Student: The target is a site-specific integrase from Dyadobacter, possibly just one domain: MKLEEEPLTKANCYTVEQITSSWGHREFLFEDEVQKLVDTACRSEVIKRASLFSVLTGLRFSDISTLDWSELRGQKGNYYIQFLIDKTGRAEFMPISDQAFGLLGQKGEGRVFKRLKYTQVNYILPEWLKDAEIDKHISFHCFQHTFATLQLLLGTDIVR

The starting design is a 64-residue minibinder: MSRVEEIARELERLFEELLKAKTMAEKLRIAFQIADLLDEVEKNDELYRLYMRLMADYRRRARQ

Folding the sequences together gives this model.
């Protein structure tokens, strides 16, 4: 005989404030904090654009750092990324917003985010966060968490 | 059942629960559960592609 009762969990008991407080060790940014980053200069424009692109698309660093202009398709209102065909021969497509497309900069050839290295992000991101007056420990991975949280909750574009 | 298969099933379940969630607290709880899986998801290309498909499907369905 098995007991099928679901145990009481932190998420089941918490208000939104308690949930965000308890999950605050695993950092994400609220919409107003994302806007602060948008409004704050970063000494690396490529890192700023890549970071905001991750917030708007949910792509991990490795996909962003290797993104190629040949993978970007579509036109205003219908942009998407065509992932490379895997060993099974299937291509996958991921729609992106006009706002996310606008972060990519001037269209060219080859890598979209040139010279984007994770080690440089580790040095520059804390400086940018400090300048934006954001008192949180944020790594690049946290932008994916920000996307997941904000897109799942709000369902709209995050950056005006 | 492999760990990969367990995570895949959990992702599918969480996204379906998210579509059904009615309150901010429920949505936030589910979103955090999805986010907790991302550390393993990003390390496995098959799981990562599944996650991206589920997210795209959710965004499309949530806009309707």
């Amino acid at each position: 005989m098995k007991l099928e009762e679901e145990p009481l969990t932190k998420a089941n008991c918490y208000t939104v404030e308690q949930i965000t407080s308890s999950w605050g060790h695993r950092e994400f940014l609220f919409e107003d904090e994302v806007q602060k980053l948008v409004d704050t200069a970063c000494r690396s424009e490529v890192i700023k654009r890549a970071s905001l692109f991750s917030v708007l698309t949910g792509l991990r660093f490795s996909d962003i750092s290797t993104l190629d202009w040949s993978e970007l398709r579509g036109q205003k209102g219908n942009y998407y990324i065509q992932f490379l065909i895997d060993k099974t021969g299937r291509a996958e497509f991921m729609p992106i917003s006009d706002q996310a497309f606008g972060l990519l900069g001037q269209k060219g050839e080859g890598r979209v985010f040139k010279r984007l290295k994770y080690t440089q992000v580790n040095y520059i991101l804390p400086e940018w966060l400090k300048d934006a007056e954001i008192d949180k420990h944020i790594s690049f991975h946290c932008f994916q968490h920000t996307f997941a949280t904000l897109q799942l909750l709000l369902g709209t574009d995050i950056v005006r | 059942m492999s760990r990969v298969e367990e995570i895949a099933r959990e992702l599918e379940r969480l996204f379906e629960e998210l579509l059904k969630a009615k309150t901010m607290a429920e949505k936030l709880r589910i979103a955090f559960q999805i986010a907790d899986l991302l550390d393993e998801v990003e390390k496995n290309d098959e799981l990562y592609r599944l996650y991206m498909r589920l997210m795209a499907d959710y965004r499309r369905r949530a806009r309707q």

Where do they meet?

Tutor: Binder helix 2 lies against the target's Ile19, Trp23 and His145, while helix 3 reaches target Arg60, Asp63, Met94 and Phe147. All three binder helices touch target Leu152. Nothing here is measured in a lab: the structures are predicted, and every effect is judged from the computed interface.

Student: Taking that design as the current lead, what does p.Phe32Leu/p.Met55His do?

Tutor: Predicted binding is essentially unchanged, so the lead stays. In helix 2, Phe32 packs against target Ile19, Thr20, Trp23 and Phe28, whereas leucine keeps only Trp23. In helix 3, His55 trades target Ala148 for Gln151, retaining Phe147 and Leu152. Both positions seem to allow some variation.

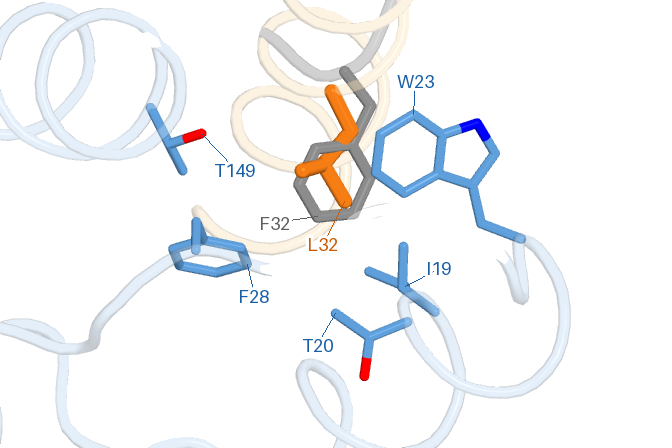
p.Phe32Leu near target Ile19, Thr20, Trp23 and Phe28, with the old side chain gray, the new one orange and target residues blue. Throughout, dashed lines are the polar contacts of just the one model drawn; the text follows the consensus of the predictions, so the two can differ.

Student: And p.Ala25Trp/p.Ala31Val/p.Tyr48Asp?

Tutor: This variant is predicted to weaken binding, and the model cannot place it reliably. In the lead, helix 2's Ala25 grazes target Ile19 and Ala31 meets Leu152. Helix 3's Tyr48 packs on target Arg60 and Asp63, hydrogen-bonding to Asp63 and the Arg60 backbone. Aspartate would put a negative charge near Asp63, though either enlarged alanine could also be responsible.

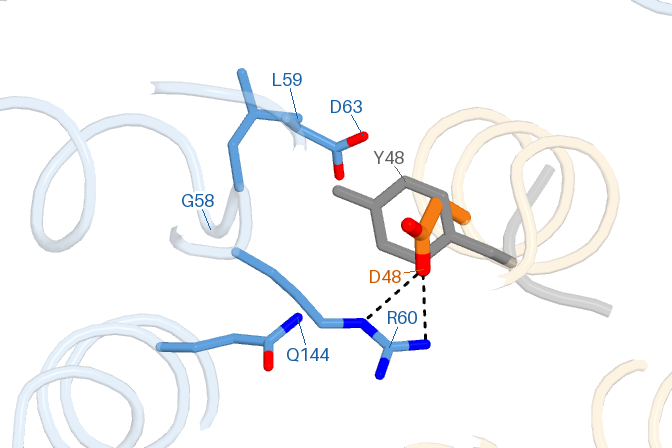
p.Tyr48Asp beside target Arg60 and Asp63.

Student: What about p.Leu19His/p.Met52Arg/p.Arg59Gln?

Tutor: Together they are predicted to strengthen binding, and all three enter the current lead. Position 19, in helix 1, has no stable target contact either way. In helix 3, Met52's packing on target Met94 gives way to Arg52 brushing Met94 and the oppositely charged Glu92. Gln59 hydrogen-bonds to target Gln151, which arginine only grazed. Either polar pairing might contribute.

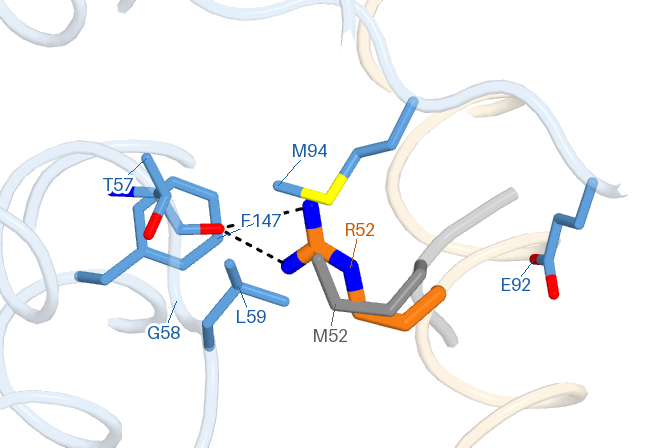
p.Met52Arg with target Glu92 and Met94.

Student: How does p.Leu18Met/p.Lys22Met/p.Arg52Gln compare?

Tutor: It is predicted to leave binding about level, and is not kept. Met18, in helix 1, packs on target Leu152 as leucine does. Loop residue 22 loses a faint contact with target Glu5, and Gln52 brushes Leu59 and Met94 instead of Glu92 and Met94. Binder Arg49 also leaves target Ile85.

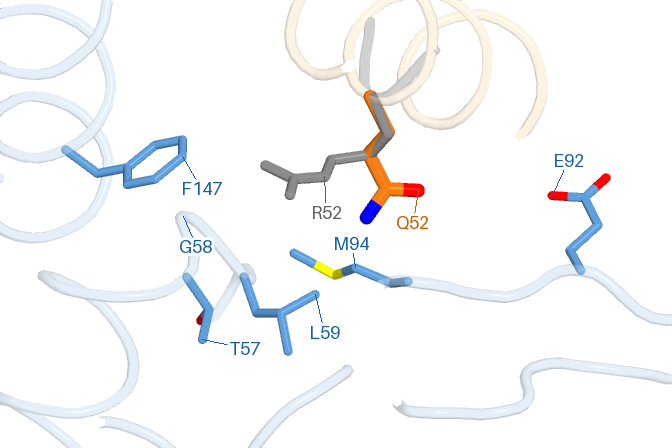
p.Arg52Gln among target Leu59, Glu92 and Met94.

Student: And p.Arg52Gln alone?

Tutor: Alone, it is predicted to weaken binding. Glutamine lightly touches target Leu59, Phe83 and Met94, but no longer Glu92. That suggests arginine's charge or reach is useful, and that the two methionines may have offset its loss in the previous variant.

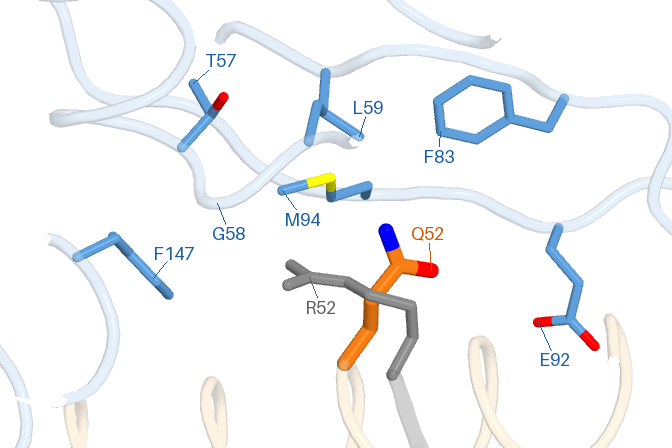
p.Arg52Gln near target Leu59, Phe83, Glu92 and Met94.

Student: What happens with p.Ala31Phe/p.Arg52Asn/p.Gln59Leu?

Tutor: The combination is predicted to weaken binding, with no trustworthy arrangement of the complex. Phenylalanine might crowd target Leu152 where Ala31 fits, Asn52 lacks the charge suited to Glu92, and leucine cannot make Gln59's hydrogen bond to Gln151. Their effects cannot be separated.

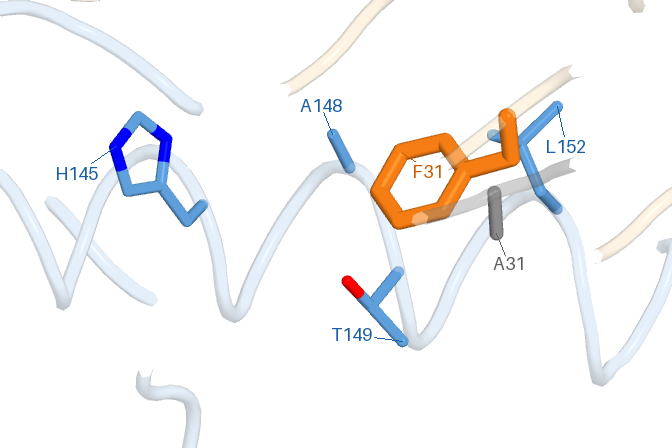
p.Ala31Phe facing target Ala148, Thr149 and Leu152.

Student: What does p.Ala62Val do?

Tutor: It makes no real difference to predicted binding, so the lead stands. Near the end of helix 3, alanine has no lasting target contact, while valine reaches target Leu154 and Gly155. This extra packing at the edge apparently adds little.

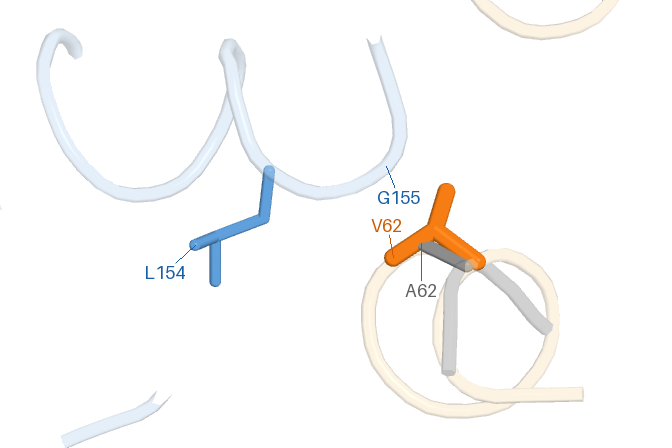
p.Ala62Val beside target Leu154 and Gly155.

Student: And p.Lys22Glu/p.Tyr48Trp/p.Tyr51Phe?

Tutor: These are predicted to weaken binding. Trp48 still packs around target Arg60 and hydrogen-bonds to Asp63, but lacks tyrosine's bond to the Arg60 backbone, a possible cost. Glu22 also loses the light touch on target Glu5, and helix 3's Phe51 those on Phe147 and Ala148.

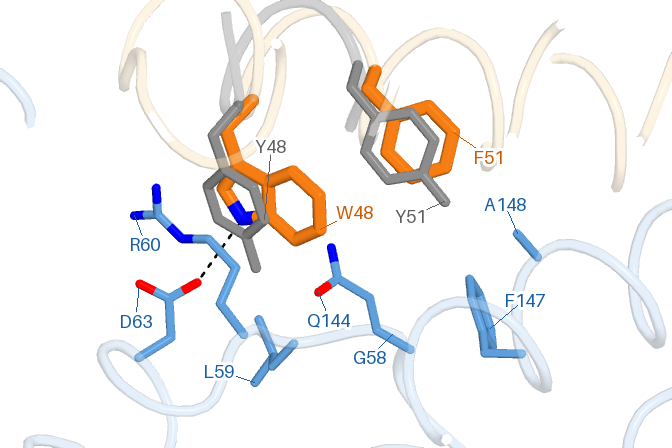
p.Tyr48Trp/p.Tyr51Phe with target Arg60, Asp63, Phe147 and Ala148.

Student: How about p.Arg29Gln/p.Tyr48Leu?

Tutor: The pair is predicted to weaken binding, and its placement is uncertain. Arg29, in helix 2, has no steady partner on the target, so suspicion falls on position 48. Leucine can make neither of tyrosine's hydrogen bonds, to target Asp63 and the Arg60 backbone.

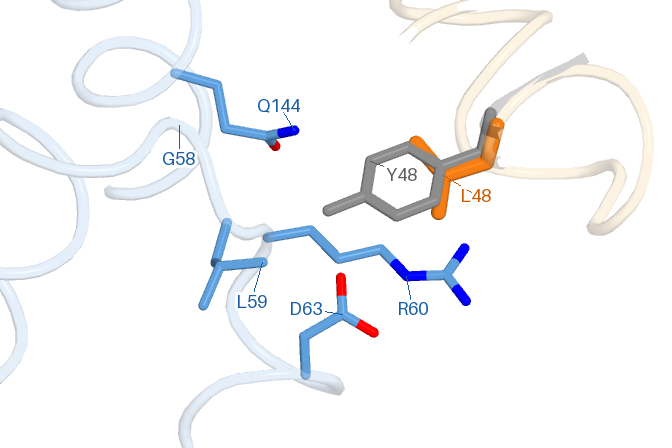
p.Tyr48Leu near target Leu59, Arg60 and Asp63.

Student: What about p.Leu18Ile?

Tutor: This substitution is predicted to strengthen binding and joins the current lead. Both isomers pack on target Leu152, and binder Met55 now also meets target Gln151. Isoleucine branches closer to the backbone and may adjust how the helices sit, but the contacts offer little explanation.

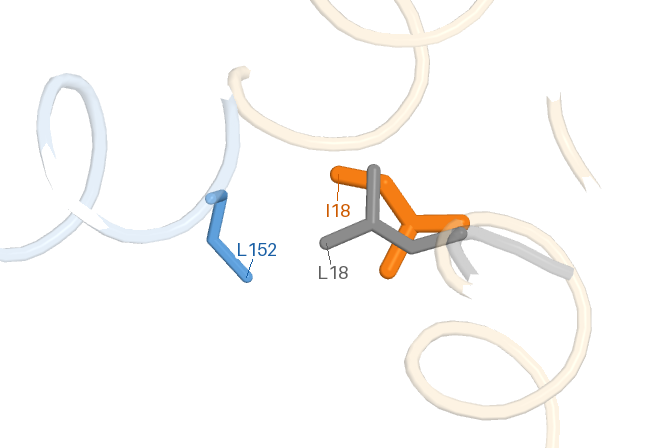
p.Leu18Ile against target Leu152.

Student: And p.Ile18Phe/p.Asp36Pro/p.Tyr48His?

Tutor: That variant is predicted to weaken binding sharply, leaving no dependable model of the complex. Proline removes Asp36's salt bridge with target Arg26 and probably disrupts helix 2. Phe18 brings more bulk toward target Leu152, and His48 may be too short for tyrosine's bonds to Arg60 and Asp63.

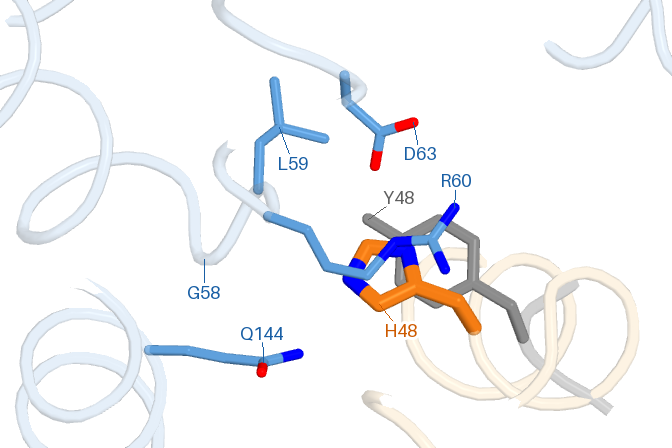
p.Tyr48His beside target Arg60 and Asp63.

Student: What comes of p.Ile18Thr/p.Phe32Tyr/p.Met55Tyr?

Tutor: The three are predicted to weaken binding greatly. Thr18 moves from target Leu152 to Leu153, Tyr32 exchanges Arg26 for Val16, and Tyr55 gains Met94 but loses Ala148 and Gln151. Binder Ala35 and Leu38 gain packing, while Gln59 loses its hydrogen bond. Three new hydroxyls around largely nonpolar surfaces may be costly, since burying one means stripping away water.

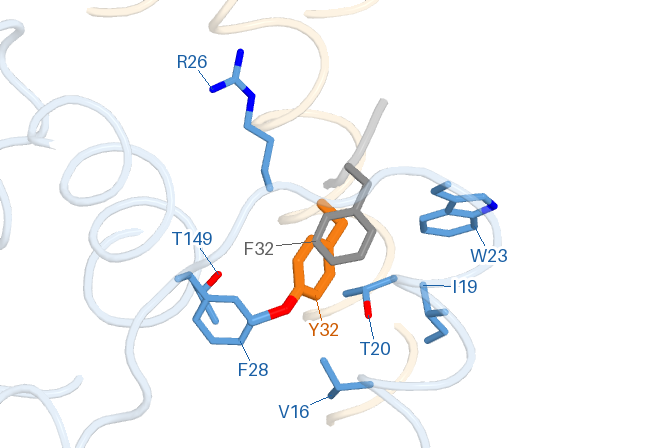
p.Phe32Tyr among target Val16, Thr20, Trp23, Arg26 and Phe28.

Student: And p.Asp45Ser?

Tutor: Serine there is predicted to weaken binding. Asp45, early in helix 3, forms a salt bridge with target Arg60, which the short, neutral serine hardly reaches. With nothing else substituted, the lost charge pair is the likely cause.

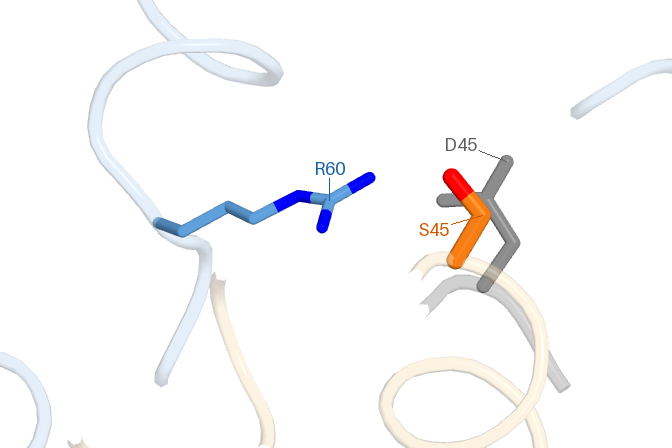
p.Asp45Ser opposite target Arg60.

Student: How does p.Met24Val/p.Lys27Tyr/p.Phe32Leu fare?

Tutor: It is predicted to weaken binding by a wide margin. At the start of helix 2, residue 24 leaves target Leu153 and Ile158 for Leu8, and residue 27 gives up a hydrogen bond to Thr156 for packing on Leu153. Leu32 retains only target Phe28, and binder Met55 loses Gln151. Since an earlier variant tolerates Leu32, positions 24 and 27 are plausible culprits.

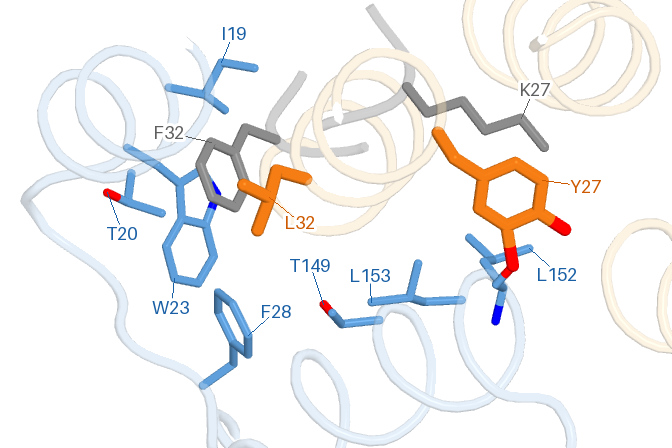
p.Phe32Leu/p.Lys27Tyr with target Trp23, Phe28 and Leu153.

Student: What about p.Ala31Leu/p.Phe32Leu?

Tutor: This pair is predicted to weaken binding. Leu31 adds target Ala148, Thr149 and Leu153 to alanine's Leu152 contact, but Leu32 keeps only Trp23. Binder Leu28 loses target Leu153, and binder Ile34 loses Leu152. The bigger residue 31 may act as a wedge, gaining contacts at its neighbors' expense.

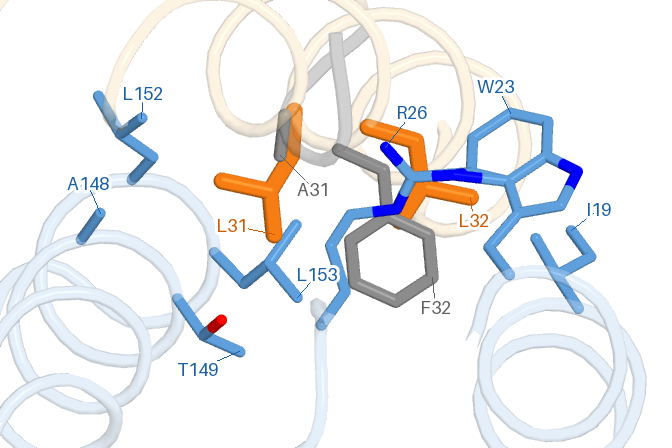
p.Ala31Leu/p.Phe32Leu near target Trp23, Ala148, Thr149, Leu152 and Leu153.

Student: And p.Phe32Met?

Tutor: Predicted binding holds steady, and the lead keeps phenylalanine. Methionine preserves packing on target Thr20, Trp23 and Phe28, dropping Arg26, while binder Leu28 picks up Thr20. A flexible nonpolar chain can apparently stand in for the ring.

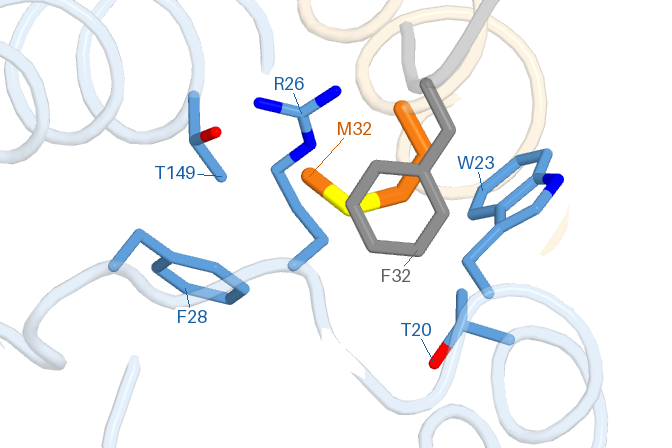
p.Phe32Met against target Thr20, Trp23 and Phe28.

Student: What does p.Tyr48Ile/p.Arg49Tyr/p.Tyr51Phe do?

Tutor: It is predicted to weaken binding. Ile48 loses both hydrogen bonds and merely skims target Arg60 and Gln144. Tyr49 goes beyond arginine's light Glu92 contact to pack on target Phe83, Ile85 and Glu92, while Phe51 grazes only Ala148. Binder Arg52 switches its salt bridge from target Glu92 to Asp63, approaching the like-charged Arg60. The new packing seemingly cannot repay the losses.

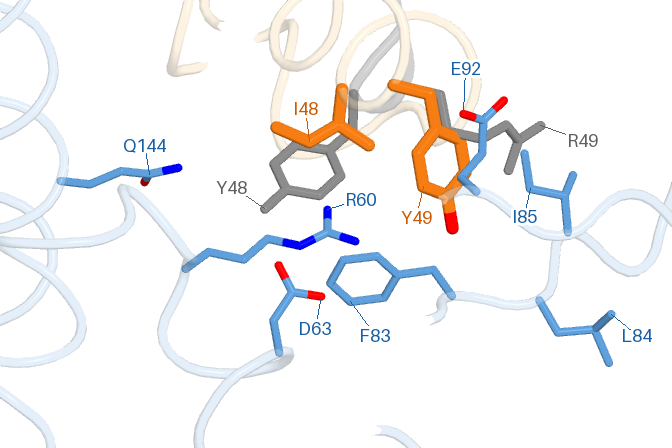
p.Tyr48Ile/p.Arg49Tyr with target Arg60, Asp63, Phe83, Ile85 and Glu92.

Student: And p.Ala25Glu/p.Met55Val?

Tutor: These are predicted to strengthen binding, and both pass into the current lead. Glu25 packs on target Thr15, where alanine only grazed Ile19. Val55 keeps target Phe147 and gains Met94, releasing Ala148, Gln151 and Leu152. The binder shifts: its Phe32, Leu38 and Arg52 gain target Thr149, Gln144 and Leu59, respectively, while Ala31 leaves Leu152 and Gln59 loses its hydrogen bond. Compact valine may permit a better fit, but neither substitution is isolated.

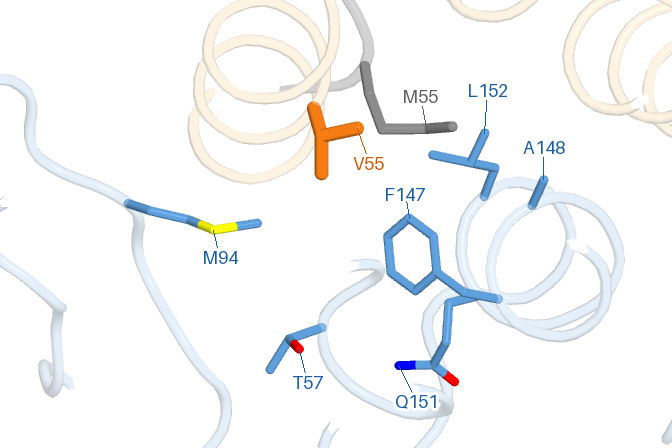
p.Met55Val near target Met94, Phe147, Ala148 and Leu152.

Student: What about p.Phe32Met/p.Ala62Leu/p.Arg63Lys?

Tutor: The trio is predicted to strengthen binding and is carried forward. Met32 keeps just target Thr20 and Trp23, and Leu62 reaches Gly155, which alanine does not. At the end of helix 3, Lys63 swaps arginine's hydrogen bond to the target Ile96 backbone for light contacts with Gly77, Pro95 and Ile96. Binder Glu25 moves from target Thr15 to Ile19. These contacts do not clearly explain the gain.

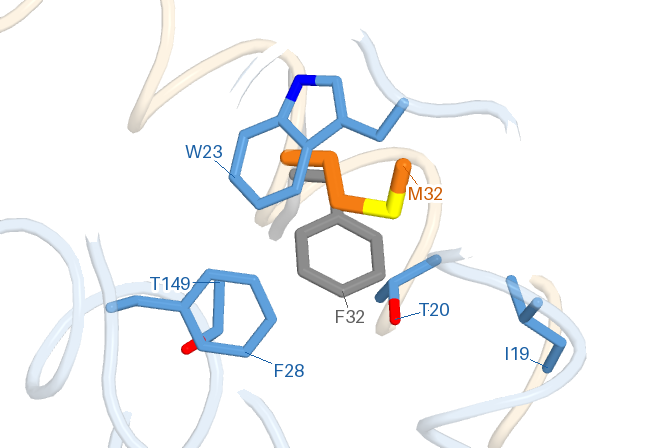
p.Phe32Met beside target Ile19, Thr20 and Trp23.

Student: Which design is best overall?

Tutor: That last variant, which has a confidently modelled interface and is predicted to bind far more strongly than the start: MSRVEEIARELERLFEEIHKAKTMEEKLRIAMQIADLLDEVEKNDELYRLYRRLVADYQRRLKQ

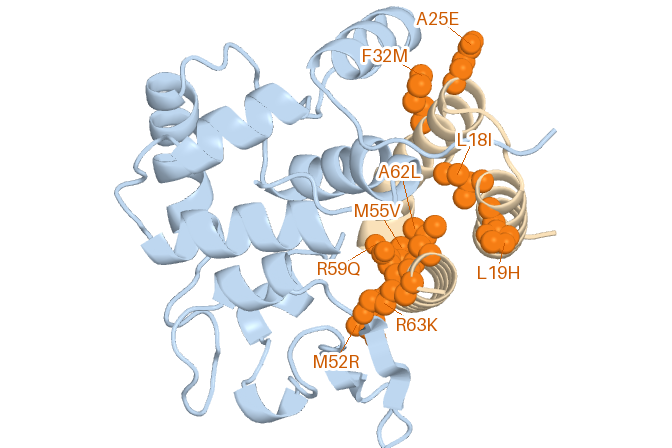
The final complex, with the target pale blue, the binder pale orange and side chains that differ from the start as orange spheres.

Student: So what does this target want from a binder?

Tutor: The predictions favor nonpolar packing combined with well-placed polar partners. Binder Phe15, Ile18, Ile34 and Tyr58 gather around target Leu152, with isoleucine preferred over leucine at 18. Binder Leu28 covers target Val16, Ile19, Thr20 and Leu153. Methionine or phenylalanine at 32 suits target Trp23, and valine at 55 fits against Met94 and Phe147.

On the polar side, they favor Asp45 for its salt bridge to target Arg60, and Tyr48 for its bonds to that residue's backbone and Asp63. Arginine is preferred over glutamine at 52, within reach of target Glu92 or Asp63. Binder Asp36 and Asp39 also hydrogen-bond to the target, the first to Trp23 and the second to His141 and His145, though neither is varied alone.

They argue against removing the charge at 45. Every variant that replaces Tyr48 or enlarges Ala31 also has weaker predicted binding, although each carries other substitutions. Proline within helix 2 and several hydroxyls on the nonpolar face look risky too, and extra contacts seem of little use when they displace existing ones.